Substitutions in a nanobody against an anti-sigma factor antagonist

The target is an anti-sigma factor antagonist from Bacillota.

Target sequence: MEIRVRQQKGMAILEVEGELDFSNVDQLQQEIQRRPEGVVEIDLQGLRFIDSSGAGMLLNQARHFFSKGRTLKIVNIPDLIREDLEVIGFFQVMEALKANPNA

Starting nanobody, numbered sequentially along the chain: EVQLLESGGGEVQPGGSLRLSCAASGFTLRRYYTSWYRQAPGKQREWVSVIARYGRTRYAESVKGRFTISRDNAKNTLYLQMSSLRAEDTAVYYCTSKRSFYFGPLPGGAYWGQGTLVTVKP

Computed backbone of the complex, before any changes:
Amino acid sequence: MEIRVRQQKGMAILEVEGELDFSNVDQLQQEIQRRPEGVVEIDLQGLRFIDSSGAGMLLNQARHFFSKGRTLKIVNIPDLIREDLEVIGFFQVMEALKANPNA
Amino acid sequence: EVQLLESGGGEVQPGGSLRLSCAASGFTLRRYYTSWYRQAPGKQREWVSVIARYGRTRYAESVKGRFTISRDNAKNTLYLQMSSLRAEDTAVYYCTSKRSFYFGPLPGGAYWGQGTLVTVKP
């Protein structure tokens, strides 16, 4: 997995390429936690695989961001990744966290 | 026992075609993300293509339009149809499989074949 960081006017963009799984999820988590910006985007355009560890980490970080008045956005999800995320209800949980990050 | 066995490699002229096969045993390919990787001499292993559980595919930019990944569920076999081959396609090609969100008796890591050599003559 490769992570590239770009900054734009108080926003960070983390471009993720390759596979996000149990063996490397902490790497992306640490990069997200290093960001001080109010808005952080995770760009998944280069992602070819995600497992439950990767998806769970993203949801946990989004909950953390929302609880602090910050925003974590997941953007450019490839169709093959989107299909798996839909099966596990990822988008429904994300919307629920936005509405009530303490639930 | 889980096994991935690649075949179909060989020598070919520039502009030629080859079809690689990856026969799986001990598990059902349809339940997994299955991919082709390649490693040229002196270079890092690089991703070539993937076919997801529901049949969606992706390709590395360097092979788009020239390579086609497919899966035959009846034969439990992954294929890579390569065309318009170039010298830079010379590499050992590996197939891999990896489970996404379903846990079974198999571990969540990746399974790899032994590789098949493709040589595109200068």

All structures and binding effects here are computed predictions, not measurements.

1. Can Y102F, in CDR3, be regarded as beneficial for engaging the target? No, it is predicted to be inconsequential. The binder's Tyr102 has no stable contact at this stage. Phenylalanine rests against target Val87, but binder Ser100 loses its hydrogen bond to the backbone of target Ile50. Gain and loss may cancel, and the starting design is kept.

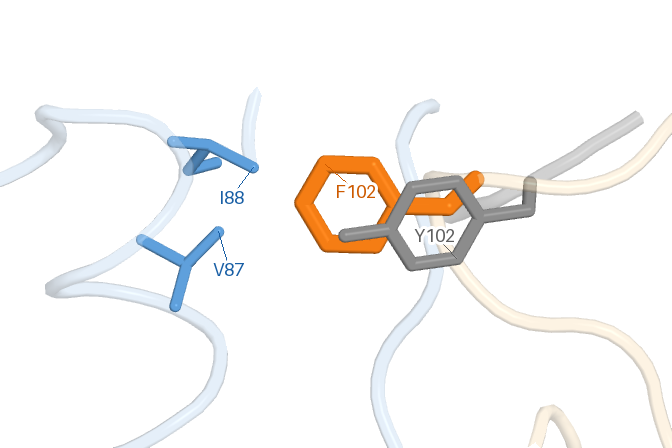
Y102F is shown near target Val87 and Ile88, with the old side chain gray, the new one orange and target residues blue. These views use one predicted model apiece and draw its polar contacts as dashes; the description keeps to bonds found in a majority of the models.

2. If we introduce K98R in CDR3, should we expect the binder to improve? No, expect a decline. The binder's Lys98 forms salt bridges with target Glu19 and Asp21 and lies against Asp21 and Phe49. The arginine variant cannot be placed reliably on the target. Its charge is unchanged, so the broader guanidinium group may fit this acidic site less well.

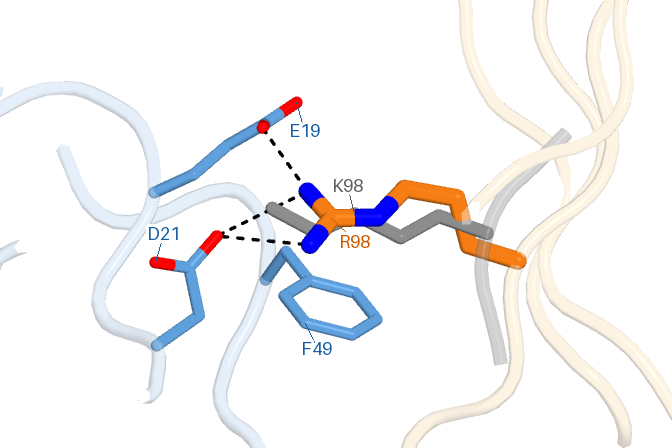
K98R is shown with target Glu19, Asp21 and Phe49.

3. How does predicted affinity change with K98S? It falls, and no dependable binding arrangement emerges. Serine is short and neutral, so it cannot replace the salt bridges to target Glu19 and Asp21. Together with the arginine result, this suggests that both the charge and the shape of lysine matter.

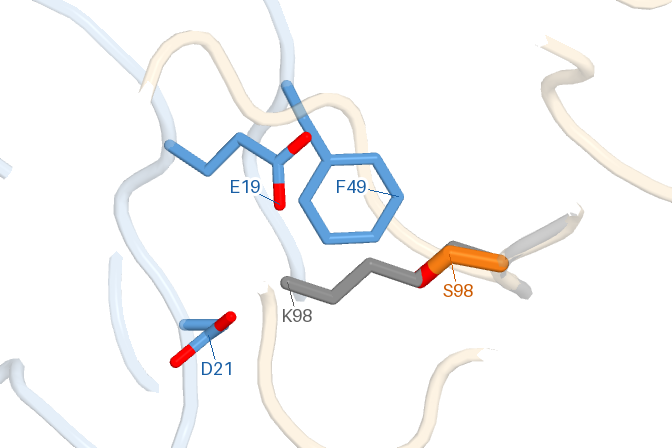
K98S is laid onto the earlier design's pose beside target Glu19, Asp21 and Phe49.

4. For binding to the target, is Y102L an upgrade or a downgrade? A predicted downgrade, with the binder's placement left uncertain. Since binder Tyr102 has no lasting partner here, the contacts do not explain the result. Phenylalanine is tolerated in this same design, which hints that an aromatic ring helps the loop.

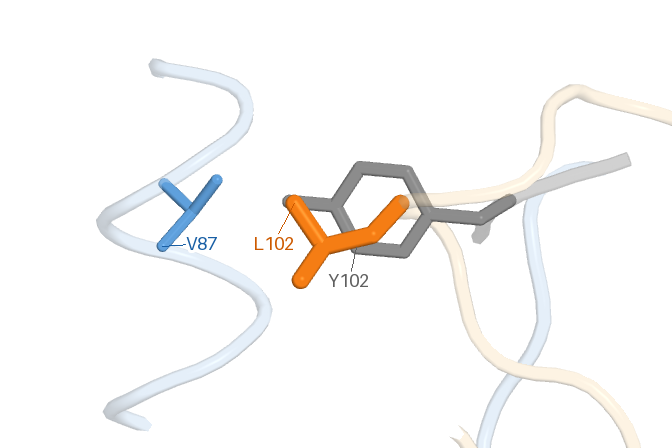
Y102L is shown near target Val87.

5. Is binding impaired by Y33S, in CDR1? Yes, it is predicted to be impaired. The binder's Tyr33 sits against target Phe49, Leu80 and Asp84, and hydrogen-bonds to Asp84 and the Leu80 backbone. The variant yields no trustworthy complex. Serine keeps a hydroxyl, but without the ring it probably neither fills this space nor reaches those partners.

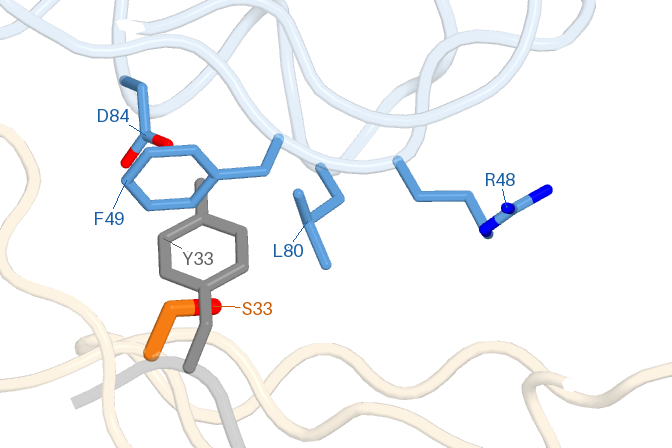
Y33S is shown with target Arg48, Phe49, Leu80 and Asp84.

6. Can F101H, in CDR3, be considered beneficial? No, it is computed to be detrimental. The binder's Phe101 nestles among target Ile50, Asp51, Ser52, Ala55, Asp84 and Ile88. With histidine, the binding geometry is unresolved. A smaller, more polar ring is likely a poorer match for the nonpolar parts of this patch.

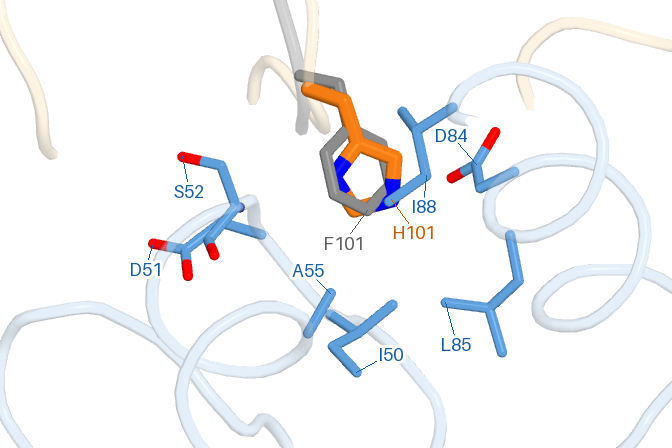
F101H is shown among target residues including Ile50, Ala55, Asp84 and Ile88.

7. Should we expect A52S, in CDR2, to improve the binder? Yes, an improvement is expected. Like alanine, binder Ser52 touches target Leu80. Nearby, binder Val50 now meets Leu80 too, and binder Tyr54 trades contact with target Val87 for a hydrogen bond to Asp84, while binder Arg56 loses its salt bridge to target Asp79. The benefit may come from this resettling of CDR2. A52S is carried forward.

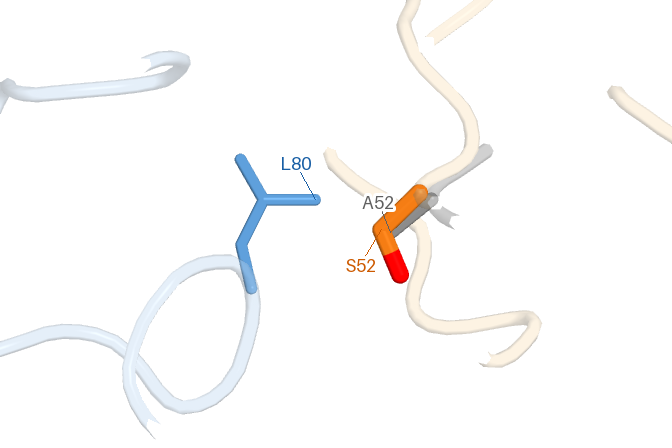
A52S is shown beside target Leu80.

8. What happens to predicted affinity when R99F is added in CDR3? It holds steady against the best design so far. Arginine and phenylalanine both only graze target Phe49 and Asp51, which may be why so different a side chain matters so little. The binder keeps Arg99.

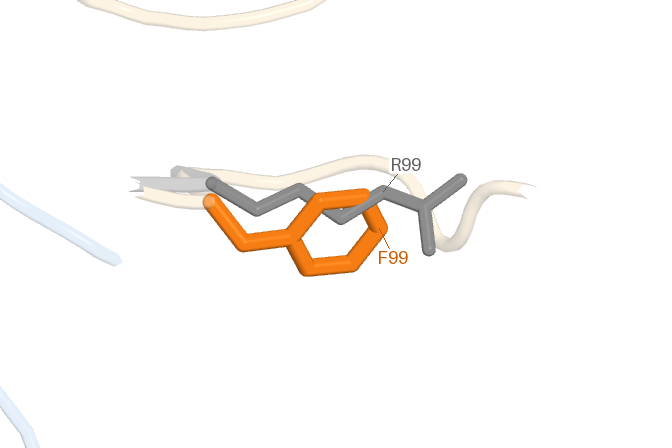
R99F is shown with no target residue close enough to be drawn.

9. Is the F101K variant an upgrade or a downgrade? A large downgrade in predicted binding. In the best design so far, binder Phe101 leans on target Asp84 and Ile88, whereas the lysine variant finds no convincing fit. Lysine could in principle pair with Asp84, but this result and the histidine one both point to a need for a hydrophobic side chain.

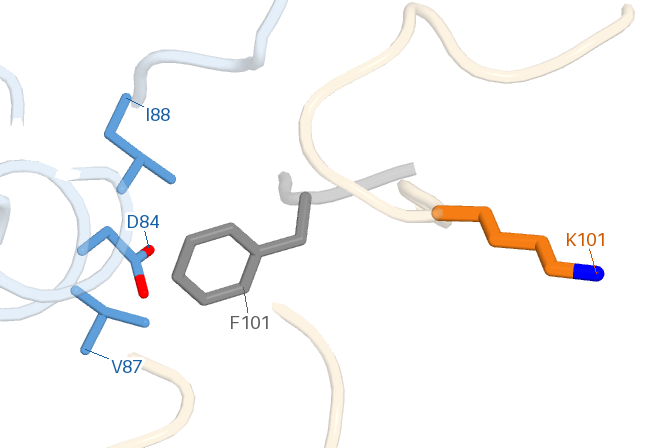
F101K is laid onto the earlier design's pose beside target Asp84, Val87 and Ile88.

10. Is binding impaired by S100P, in CDR3? Not at all; it is predicted to be enhanced. Proline keeps serine's contact with target Phe49 and its backbone-to-backbone hydrogen bond with target Ser52. Both this position and binder Tyr54 lose hydrogen bonds to target Asp84, while binder Tyr33 gains contact with target Ile81. Proline restricts the backbone and may hold the loop in a shape suited to binding. S100P joins A52S.

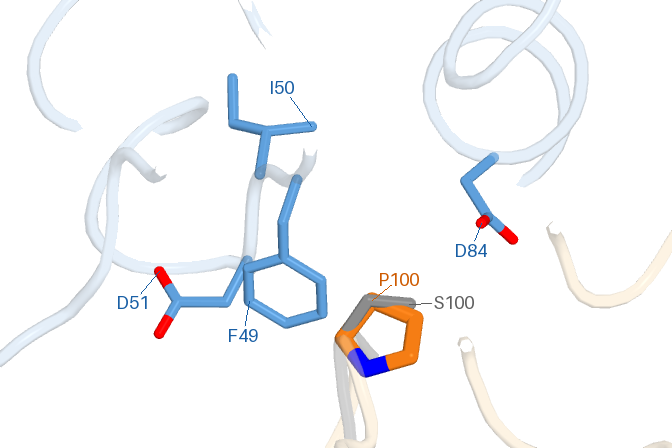
S100P is shown with target Phe49, Ile50, Asp51 and Asp84.

11. Can G108I, in CDR3, be regarded as beneficial? Yes, the predicted benefit is large. The binder's Gly108 makes no consistent contact, whereas isoleucine presses against target Phe22. Binder Tyr102 now also meets target Phe22 and Asp51 and hydrogen-bonds to Asp51, although binder Tyr33 leaves target Ile81. Covering the aromatic ring of Phe22 plausibly extends the interface and helps seat Tyr102. G108I is kept alongside A52S/S100P.

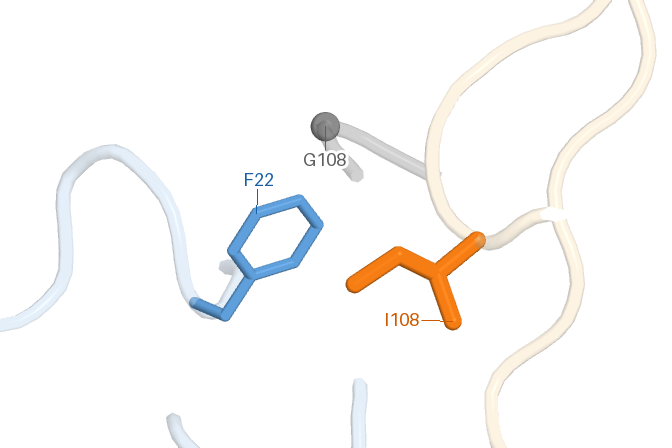
G108I is shown beside target Phe22, with the old binder laid onto the new pose.

12. If we now introduce Y102T, should the binder improve? No, expect a steep decline. Threonine makes no stable contact, so the packing of binder Tyr102 against target Phe22 and Asp51 disappears, along with its hydrogen bond. New contacts from binder Arg58 to target Gly46, and from binder Phe101 to target Asp51 and Ser52, apparently cannot compensate.

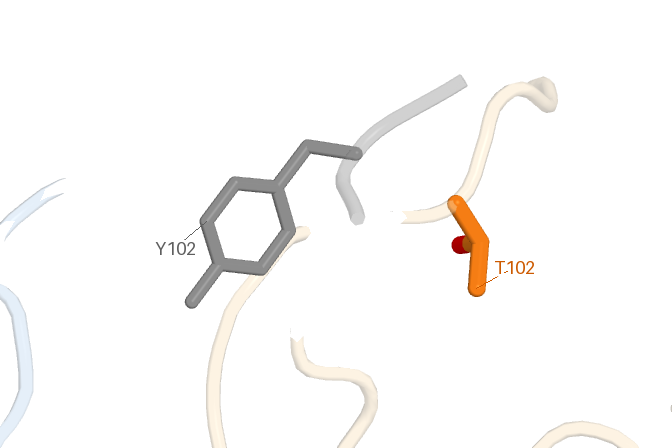
Y102T is shown with the old binder laid onto the new pose and no target residue near enough to draw.

13. How does predicted affinity respond to R56K, in CDR2? It stays about level. Lysine preserves arginine's salt bridge with target Glu83 and its contact with Leu80. It no longer touches target Asp79, while binder Tyr33 regains target Ile81. Either long, positive side chain seems adequate beside this acidic helix, and the binder retains Arg56.

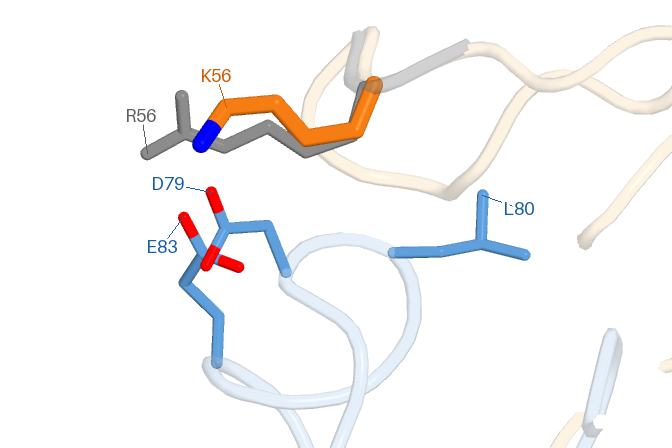
R56K is shown with target Asp79, Leu80 and Glu83.

14. Made on top of A52S/S100P/G108I, is Y102F an upgrade or a downgrade? A large predicted downgrade. Phenylalanine still meets target Phe22 and also touches Ser53, but the packing and hydrogen bond with target Asp51 are gone. The same substitution is neutral in trial 1, so the tyrosine hydroxyl appears to matter once it has a partner.

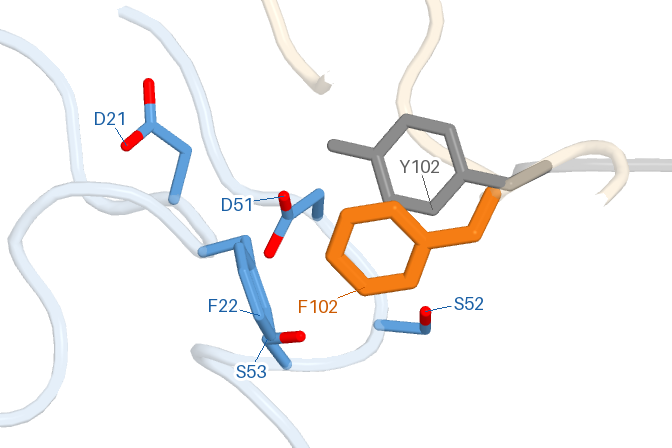
Y102F is shown with target residues including Phe22, Asp51 and Ser53.

15. Is binding impaired by S52L, in the binder's CDR2? Yes, severely, according to the prediction. Binder Ser52 lies against target Leu80, and the leucine variant has no well-defined position on the target. A hydrophobic neighbor might seem to invite leucine, but alanine and serine are both small, and there is probably no room for more.

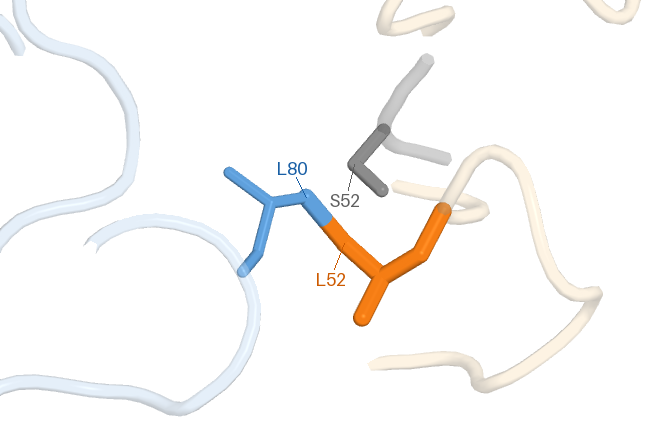
S52L is shown beside target Leu80.

16. Can R53H, in CDR2, be counted as beneficial? No, it is predicted to be highly detrimental. Histidine touches and hydrogen-bonds to target Asp84, but arginine's salt bridge to that residue is lost. Binder Ser52 also leaves target Leu80, and binder Tyr102 loses its contact with target Phe22 and its hydrogen bond to Asp51. The charge pair may therefore steady the wider interface.

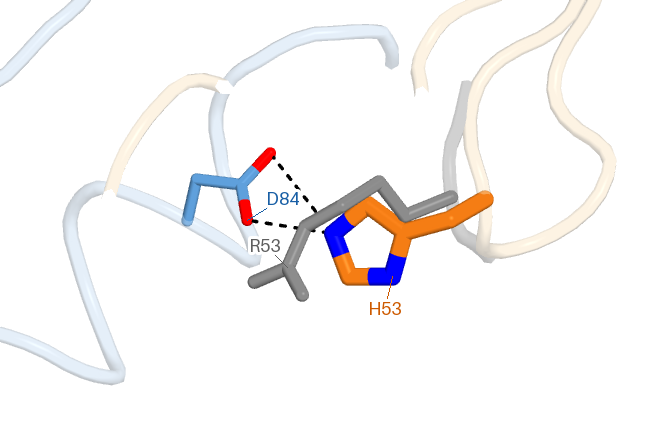
R53H is shown beside target Asp84.

17. If we introduce G109L in CDR3, should we expect improvement? No, expect a sharp decline. The binder's Gly109 only brushes target Phe22. Leucine makes fuller contact with that ring, but binder Ile108 loses its own. The two side chains may compete for one surface, or the loop may need glycine's flexibility.

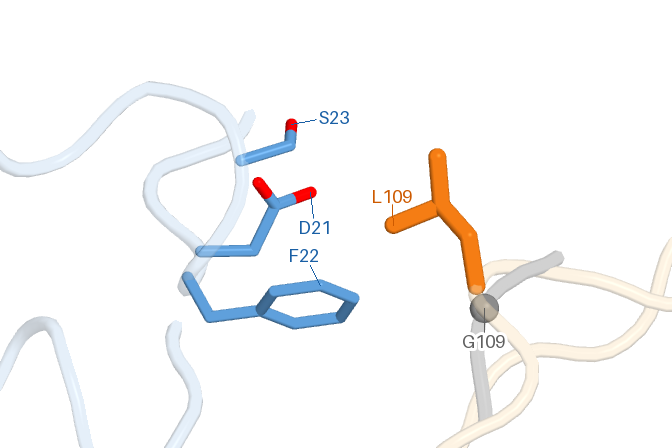
G109L is shown with target Asp21, Phe22 and Ser23.

18. What change in predicted affinity follows Y54T, in CDR2? It falls. Threonine keeps tyrosine's contact with target Glu83 and adds a hydrogen bond to it. However, binder Val50 parts from target Leu80, and binder Tyr102 from target Phe22. The added polar bond seems to be worth less than the lost nonpolar packing.

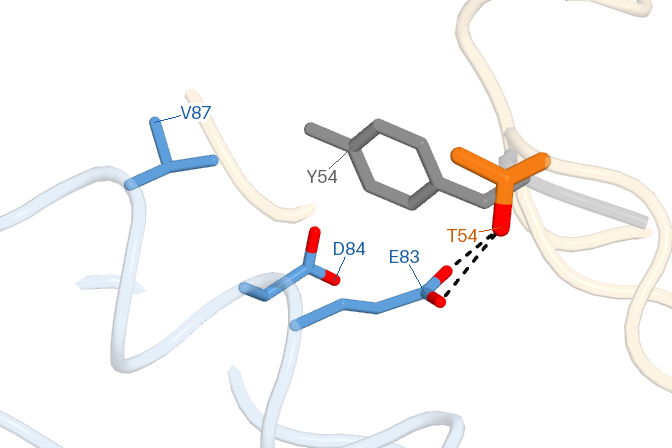
Y54T is shown with target Glu83, Asp84 and Val87.

19. Is P100Y, in CDR3, an upgrade or a downgrade? A large downgrade in modelled binding. Tyrosine keeps the backbone hydrogen bond with target Ser52, adds another, and spreads over target Ile50, Asp51, Ser52, Asp84 and Ile88. Yet proline's contact with target Phe49 is lost, and binder Phe101 exchanges target Asp84 for target Ser52. The large ring may crowd Phe101, and the loop also gives up proline's rigidity.

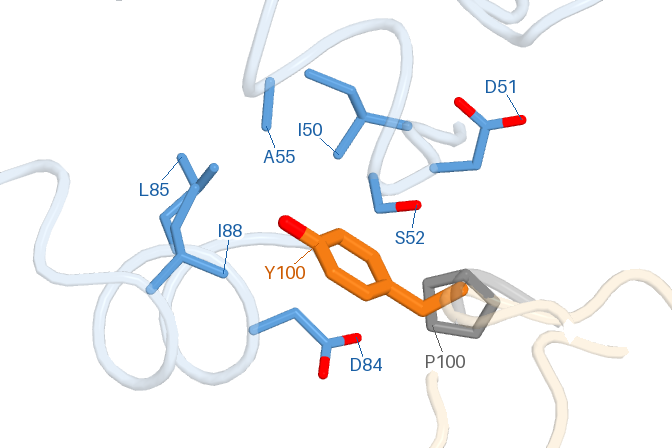
P100Y is shown among target residues including Ile50, Asp51, Ser52, Asp84 and Ile88.

The best design overall is A52S/S100P/G108I. It is predicted to bind far better than the starting nanobody, and its interface is modelled with confidence.

Final sequence: EVQLLESGGGEVQPGGSLRLSCAASGFTLRRYYTSWYRQAPGKQREWVSVISRYGRTRYAESVKGRFTISRDNAKNTLYLQMSSLRAEDTAVYYCTSKRPFYFGPLPIGAYWGQGTLVTVKP

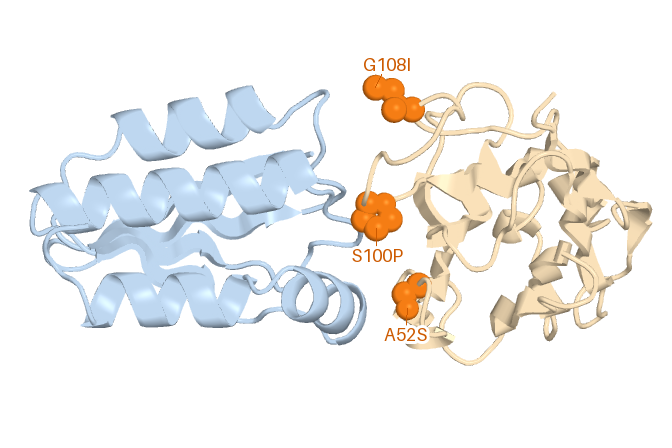
The whole final complex is shown with the target pale blue, the binder pale orange and the side chains that differ from the start as orange spheres.

The predictions favor a binder that meets this target's acidic residues with positive charges: lysine at position 98 for target Glu19 and Asp21, arginine at 53 for target Asp84, and either one at 56 for target Glu83. They also favor aromatic rings, with binder Tyr33 spanning target Phe49, Leu80 and Asp84, binder Phe101 against target Asp84 and Ile88, and binder Tyr54 beside target Glu83. The binder's Tyr37, Trp47 and Arg58 contact the target as well, but no trial varies them.

In CDR2, the preferred residue at position 52 is a small serine next to target Leu80. In CDR3, the predictions favor proline at 100, isoleucine at 108 to cover target Phe22, glycine at 109 and, with these in place, tyrosine at 102 to hydrogen-bond to target Asp51. They disfavor bulky side chains at binder positions 52, 100 and 109, polar ones at 101, and smaller ones at 33, 54 and 102. Added contacts are not in themselves a predicted gain, particularly when they come at a neighbor's expense.